User: The target is 5-hydroxyisourate hydrolase from a Chloroflexota bacterium: MSTHVLDTGRGAPAAGVHVTLFKLGEDDRPIRLTQALTDDDGRVRDLLERPLSPGTYRLEFSLAGRTVADDTDDQFFRRLSIDLRIDDASRSYHVPLLVAPFSMTTYRGS

The starting binder is a nanobody: QVKLEESGGGLVQAGGSLRLSCAASGRIDGVYMYGWFRQTPGKERELVAAIIAVDGSTHYADSVKGRFTISRDNAKSTVYLQMNSLKPEDTAVYYCAALSLAEFKFYWGPGTQVTVSS

Folding the sequences together gives this model.
Amino acid sequence: MSTHVLDTGRGAPAAGVHVTLFKLGEDDRPIRLTQALTDDDGRVRDLLERPLSPGTYRLEFSLAGRTVADDTDDQFFRRLSIDLRIDDASRSYHVPLLVAPFSMTTYRGS
Amino acid sequence: QVKLEESGGGLVQAGGSLRLSCAASGRIDGVYMYGWFRQTPGKERELVAAIIAVDGSTHYADSVKGRFTISRDNAKSTVYLQMNSLKPEDTAVYYCAALSLAEFKFYWGPGTQVTVSS
Repeated sequence: MSTHVLDTGRGAPAAGVHVTLFKLGEDDRPIRLTQALTDDDGRVRDLLERPLSPGTYRLEFSLAGRTVADDTDDQFFRRLSIDLRIDDASRSYHVPLLVAPFSMTTYRGS
Repeated sequence: QVKLEESGGGLVQAGGSLRLSCAASGRIDGVYMYGWFRQTPGKERELVAAIIAVDGSTHYADSVKGRFTISRDNAKSTVYLQMNSLKPEDTAVYYCAALSLAEFKFYWGPGTQVTVSS
């Protein structure tokens, strides 16, 4: 599982974004598997080093606290949580994110 | 080779108007957004105006809303920024940009200087 985050409001990669991966257990209870920060290129290359078992996963992006120029956090979008159905644990999955003041866009990458 | 080129920058008095143009040569696959950014020395680049390729919706920074208008001529592969009621604080280098979803990257023009005198 990997991601790449672009900040379209600044026209640059979004470094230092917290990305958390959960697996949903019984009754859709989330179990945290791993957490990472996006690097200077806005990437997390391998959020989970081991093959994933099939099931429902939750990928969470925390955007809070990224506006630090004057200690004012004025971002409208604070967090994105998306649930993913993974049927084939032998594949790599790439889930990029575009963040703007006015929108968030994600899709399944190659 | 894809290239973006801005034109229309220059010196203008406060309260005046300028129209920036951005011509695209070559083809950018899967464009999501065209935008105008600006940068002053010592500050980070900021989005001024954006137009979404699929539906033509527009978005503006609060500091320019009501004064600037972004538009696109699909037939000419050209994006415009009409800048009205210019203020000295609008002085910056203005960059045209295109964001490709297919390539997950920005394409940038070299920038054009806009200077607003008081």

Where do they meet?

Advisor: The site spans several target strands and loops. The binder's CDR3 loop covers a largely hydrophobic patch around target Leu6, Pro96, Leu98 and Tyr107, with CDR1 alongside. Its framework meets target Gly9 to Gly11, and CDR2 rests on target Phe102. Numbering is sequential along each chain, not by an antibody scheme. All structures and binding effects here are computed, not measured.

User: Is the candidate with leucine in place of binder Tyr32 going to bind the target worse?

Advisor: Yes, it is predicted to bind worse. This CDR1 tyrosine lies against target Leu98 and hydrogen-bonds to target Ser103 and Thr105. Leucine has no hydroxyl for such bonds, a likely cause, though the candidate has no reliable pose to inspect.

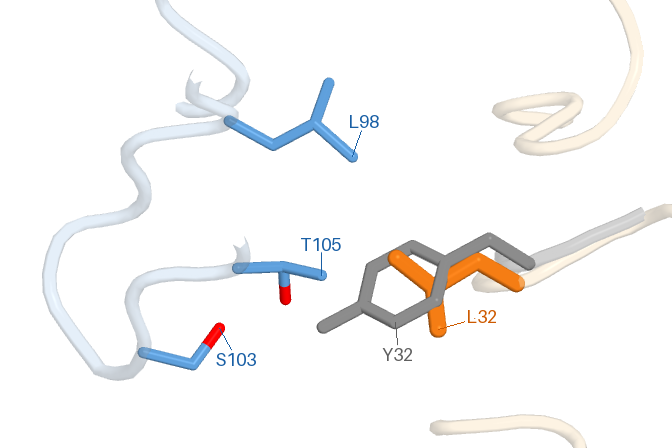
Leucine in place of binder Tyr32 near target Leu98, Ser103 and Thr105, with the old side chain gray, the new orange and target residues blue. Dashes in these pictures mark polar contacts in a single prediction; the description keeps to bonds found in a majority of the models.

User: Where does leucine in place of binder Phe104 land relative to the best design so far?

Advisor: Below it, in the predictions. This CDR3 ring touches target His4, Leu6, Pro96, Leu97, Leu98 and Tyr107. With leucine the binder cannot be placed confidently, suggesting that hydrophobicity alone is not enough here.

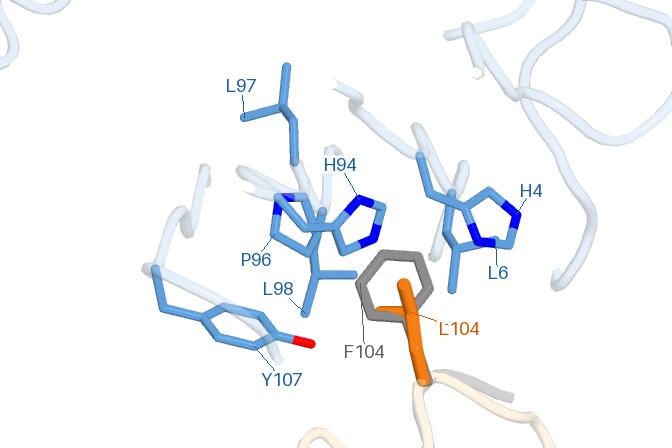
Leucine in place of binder Phe104, near target His4, Leu6, Pro96 and Tyr107.

User: With isoleucine in place of its Leu101, does the binder attach better than before?

Advisor: No, it is expected to attach about as before. Either CDR3 residue contacts target Leu98 and Tyr107 and hydrogen-bonds to the latter through its own backbone. The altered branching seems to matter little, and leucine stays.

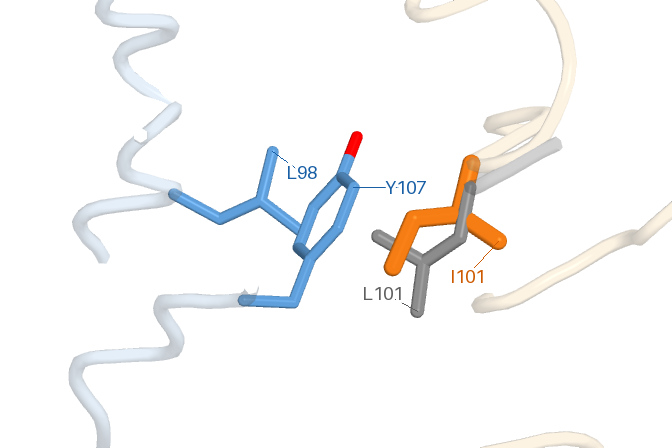
Isoleucine in place of binder Leu101, beside target Leu98 and Tyr107.

User: Will leucine in place of binder Lys105 make binding worse?

Advisor: No, predicted binding is about equal. Both side chains at this CDR3 position only graze target Leu6, so the hydrophobic replacement probably finds little to bury itself against. Lysine stays.

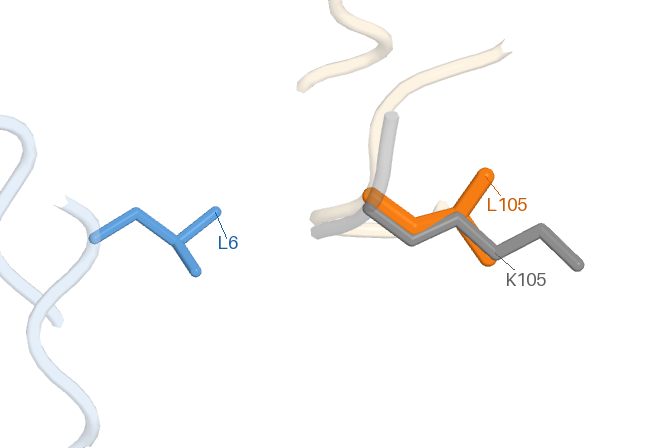
Leucine in place of binder Lys105, near target Leu6.

User: Where does aspartate in place of that same Lys105 land?

Advisor: On par with the best design so far, as modelled. Aspartate also just brushes target Leu6. Binder Met33 gains contact with target Thr8, and binder Phe106 with target Leu6 and Ala12, while binder Leu47 loses its backbone hydrogen bond to target Gly9. The charge reversal brings no net benefit and is not kept.

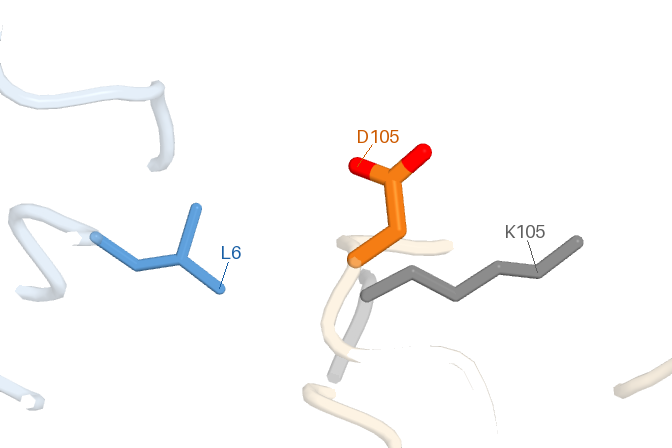
Aspartate in place of binder Lys105, near target Leu6.

User: Does the binder attach better with arginine in place of its Met33?

Advisor: No, computed binding is much as before. This CDR1 methionine skims target Thr8 and Phe102, whereas arginine rests against Thr8 and hydrogen-bonds to its side chain and backbone. The cost of stripping water from a charged group may offset those bonds. Methionine stays.

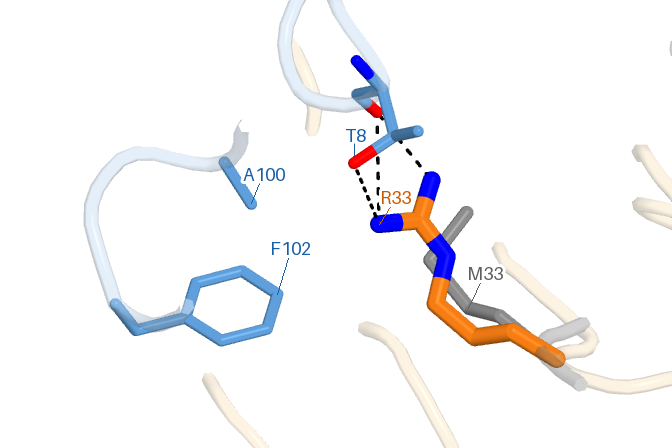
Arginine in place of binder Met33, near target Thr8, Ala100 and Phe102.

User: Is a candidate with tyrosine in place of binder Phe104 and isoleucine in place of Lys105 going to bind worse?

Advisor: Yes, worse by prediction, with no trustworthy pose. Tyrosine adds a hydroxyl to a ring that sits on the target's hydrophobic patch, which may be unwelcome. Other mutations at 105 are tolerated, pointing toward the tyrosine, but neither of these is tested alone.

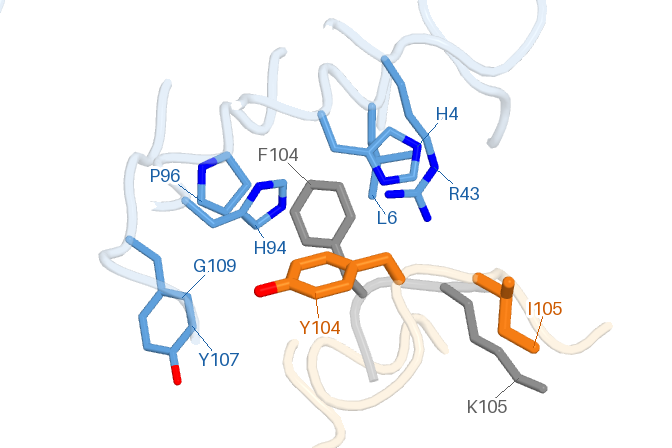
Tyrosine and isoleucine in place of binder Phe104 and Lys105, near target His4, Leu6, Pro96 and Tyr107.

User: Where does serine in place of binder Tyr32, with isoleucine in place of Phe104, land?

Advisor: Far below the best design so far in predicted binding. Both aromatic rings that touch target Leu98 are gone, and serine may be too short to reach target Ser103 and Thr105. No dependable pose emerges, and the two effects cannot be separated.

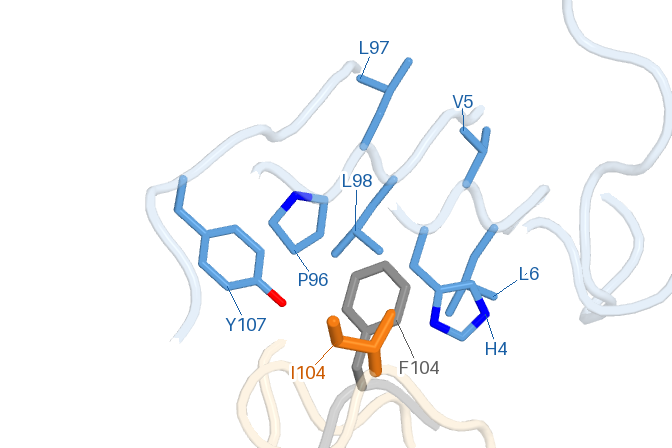
Isoleucine in place of binder Phe104, near target His4, Leu6, Leu98 and Tyr107.

User: With serine in place of its Phe106, does the binder attach better?

Advisor: No, it is predicted to attach far less well. This CDR3 ring lies on target Thr8 and Gly11, and glycine leaves backbone exposed for a flat side chain to cover. Small, polar serine probably cannot do that, although its contacts are too uncertain to describe.

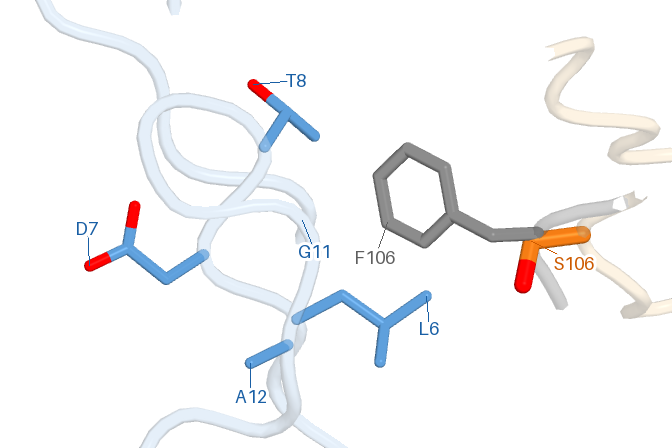
Serine in place of binder Phe106, laid onto the earlier design's pose near target Leu6, Thr8 and Gly11.

User: Will asparagine in place of binder Phe104 make binding worse?

Advisor: Yes, far worse in the predictions, which give no convincing pose. A polar amide is presumably a poor substitute for a ring against target Leu6, Pro96 and Leu98. The starting nanobody remains the best design so far.

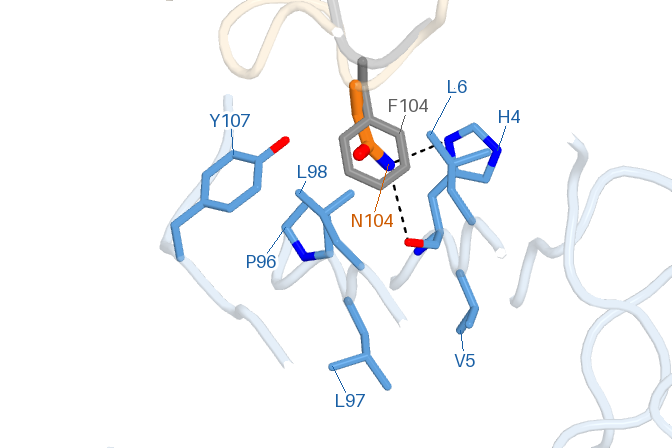
Asparagine in place of binder Phe104, near target His4, Leu6, Pro96 and Leu98.

User: Where does proline in place of binder Phe104 land?

Advisor: Above the best design so far in predicted binding, so it is carried forward. Proline keeps the contacts with target His4, Leu6, Pro96 and Leu98 but gives up Leu97 and Tyr107. Meanwhile binder Tyr32 settles against target Thr105, and binder Phe106 against target Leu6. Proline's compact, nonpolar ring restricts the backbone, which may shape CDR3 so that other residues fit more closely.

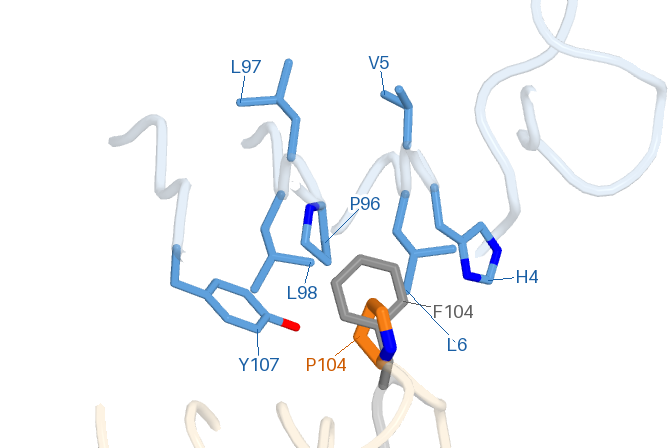
Proline in place of binder Phe104, near target His4, Leu6, Pro96 and Leu98.

User: Does that binder attach better with aspartate in place of its Ile52?

Advisor: No, it is expected to attach less well, so isoleucine stays. This CDR2 residue lightly touches target Phe102, while aspartate makes no lasting contact, and binder Tyr32 loses its packing against target Thr105. A negative charge may be unsuitable near that aromatic surface.

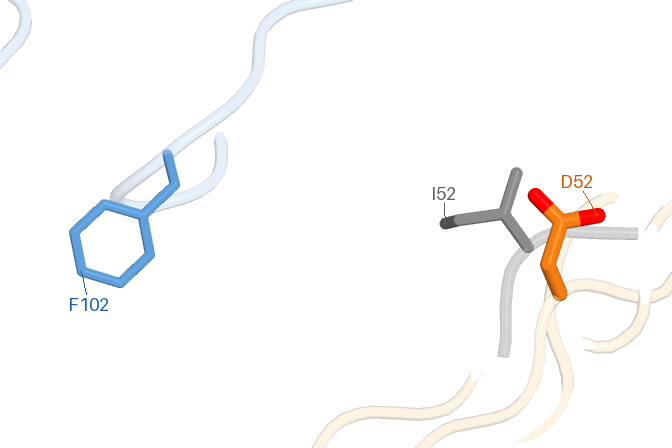
Aspartate in place of binder Ile52, near target Phe102.

User: Is a candidate with serine in place of binder Gly30 and arginine in place of Ile52 going to bind worse?

Advisor: No, it is predicted to bind better, and both mutations are kept. Position 30 in CDR1 has no consistent target contact before or after, and arginine gives up isoleucine's faint touch on target Phe102. Binder Arg45 gains a hydrogen bond to the backbone of target Gly11, while binder Leu47 loses its bond to target Gly9. These contacts do not explain the gain, and neither mutation can be credited alone.

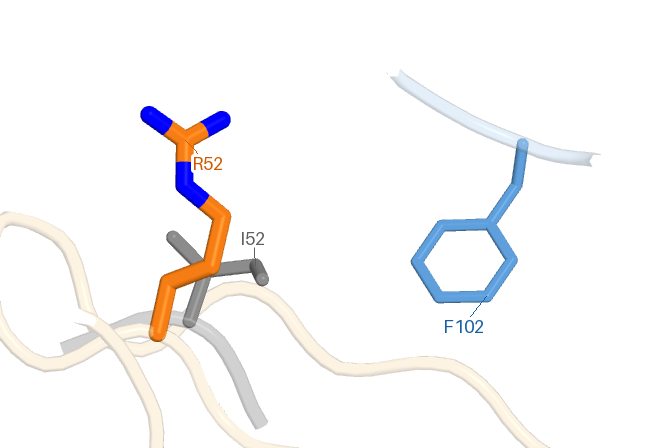
Arginine in place of binder Ile52, near target Phe102.

User: Where does valine in place of binder Leu101, with asparagine in place of Pro104, land?

Advisor: Far below the best design so far, as computed. Valine preserves the packing and backbone bond with target Tyr107. Asparagine hydrogen-bonds to target His4 and Tyr107 but loses proline's contacts with Leu6, Pro96 and Leu98. Binder Leu99 leaves target Thr8, and binder Glu103 loses a backbone bond to target His94, though binder Met33 and Phe106 reach target Thr8 and Ala12, respectively. Given its earlier result alone, asparagine is the likelier cause: its hydrogen bonds apparently cannot replace nonpolar packing.

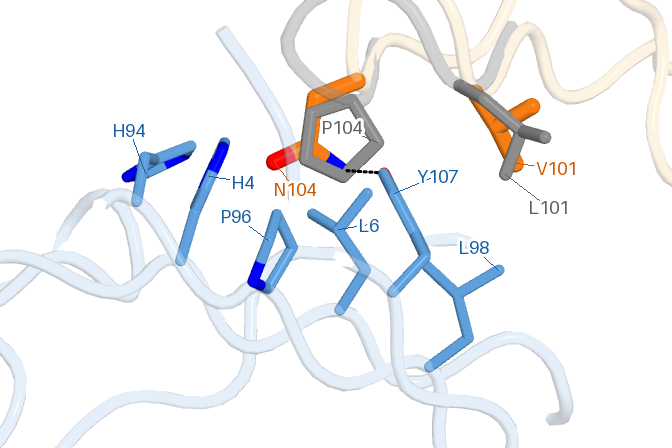
Asparagine and valine in place of binder Pro104 and Leu101, near target His4, Leu98 and Tyr107.

User: With phenylalanine back in place of its Pro104, does the binder attach better?

Advisor: No, modelled binding is weaker, so proline stays. Phenylalanine touches the same target residues plus Tyr107. However, the hydrogen bonds from binder Arg45 to target Gly11 and binder Glu103 to target His94 disappear, as does binder Phe106's contact with target Leu6. The larger ring seems to compromise the surrounding fit.

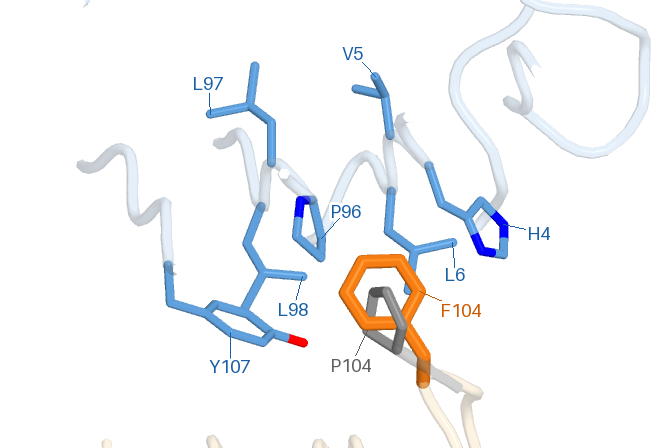
Phenylalanine in place of binder Pro104, near target His4, Leu6, Pro96 and Tyr107.

User: Will asparagine in place of binder Tyr32, with isoleucine in place of Phe106, make binding worse?

Advisor: Yes, predicted binding is far worse, and the pose is unresolved. The tyrosine contacts target Leu98 and hydrogen-bonds to Thr105, while the phenylalanine covers target Leu6, Thr8 and Gly11. Smaller side chains probably cannot span these surfaces, though each mutation's share is unknown. Neither is kept.

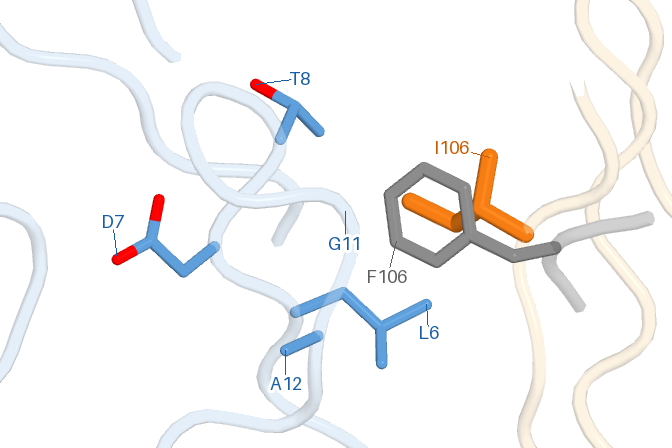
Isoleucine in place of binder Phe106, near target Leu6, Thr8 and Gly11.

User: Where does valine in place of binder Leu99 land?

Advisor: Above the best design so far, by prediction, and it is kept. This CDR3 leucine touches target Thr8 and Leu98, whereas valine retains only Thr8. Binder Met33 now also meets target Thr8, and binder Phe106 reaches target Ala12. The shorter side chain may let its neighbors move closer.

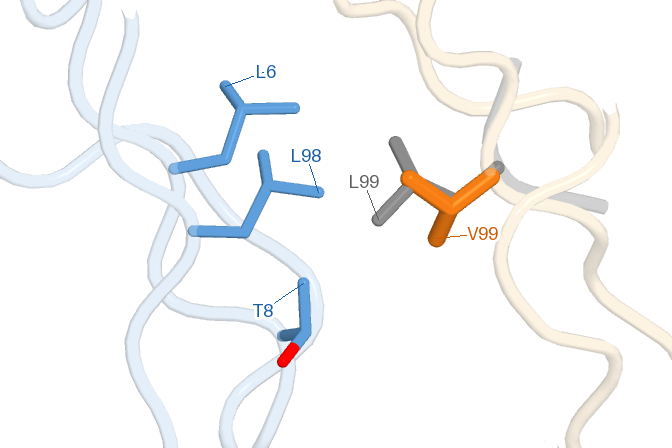
Valine in place of binder Leu99, near target Leu6, Thr8 and Leu98.

User: Which design is best overall?

Advisor: The one with serine in place of Gly30, arginine in place of Ile52, valine in place of Leu99 and proline in place of Phe104: QVKLEESGGGLVQAGGSLRLSCAASGRIDSVYMYGWFRQTPGKERELVAAIRAVDGSTHYADSVKGRFTISRDNAKSTVYLQMNSLKPEDTAVYYCAAVSLAEPKFYWGPGTQVTVSS

Its interface is modelled with confidence, and its predicted binding is far better than the starting nanobody's.

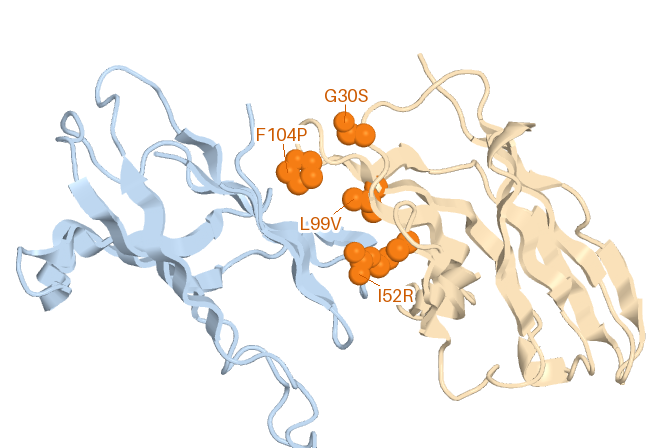
The final complex, with the target pale blue, the binder pale orange and side chains that differ from the start as orange spheres.

User: What does this target want from a binder?

Advisor: The predictions favor compact, nonpolar CDR3 residues with aromatic support. Binder Pro104 sits on target His4, Leu6, Pro96 and Leu98, and binder Val99 on target Thr8. They also favor keeping binder Phe106, a flat ring over target Leu6, Thr8, Gly11 and Ala12, and binder Tyr32, which offers a ring to target Leu98 and a hydrogen bond to Thr105.

Around that core, binder Leu101 holds target Tyr107, with isoleucine an apparent equal. Binder Glu44 and Glu103 form salt bridges with target Arg10 and Arg43, respectively. Binder Phe37, Leu47 and Trp108 cover target Gly9 to Gly11, and binder His59 meets target Phe102, though no candidate tests these bridging and covering residues. Binder Ser30 and Arg52 are favored as a pair, for unclear reasons, while the single mutations at binder 33 and 105 change little.

In the binder, the predictions argue against aspartate at 52, asparagine or leucine at 104, and giving up the rings at 32 and 106. They favor a close fit across the whole interface, even when that means one side chain touches less of the target.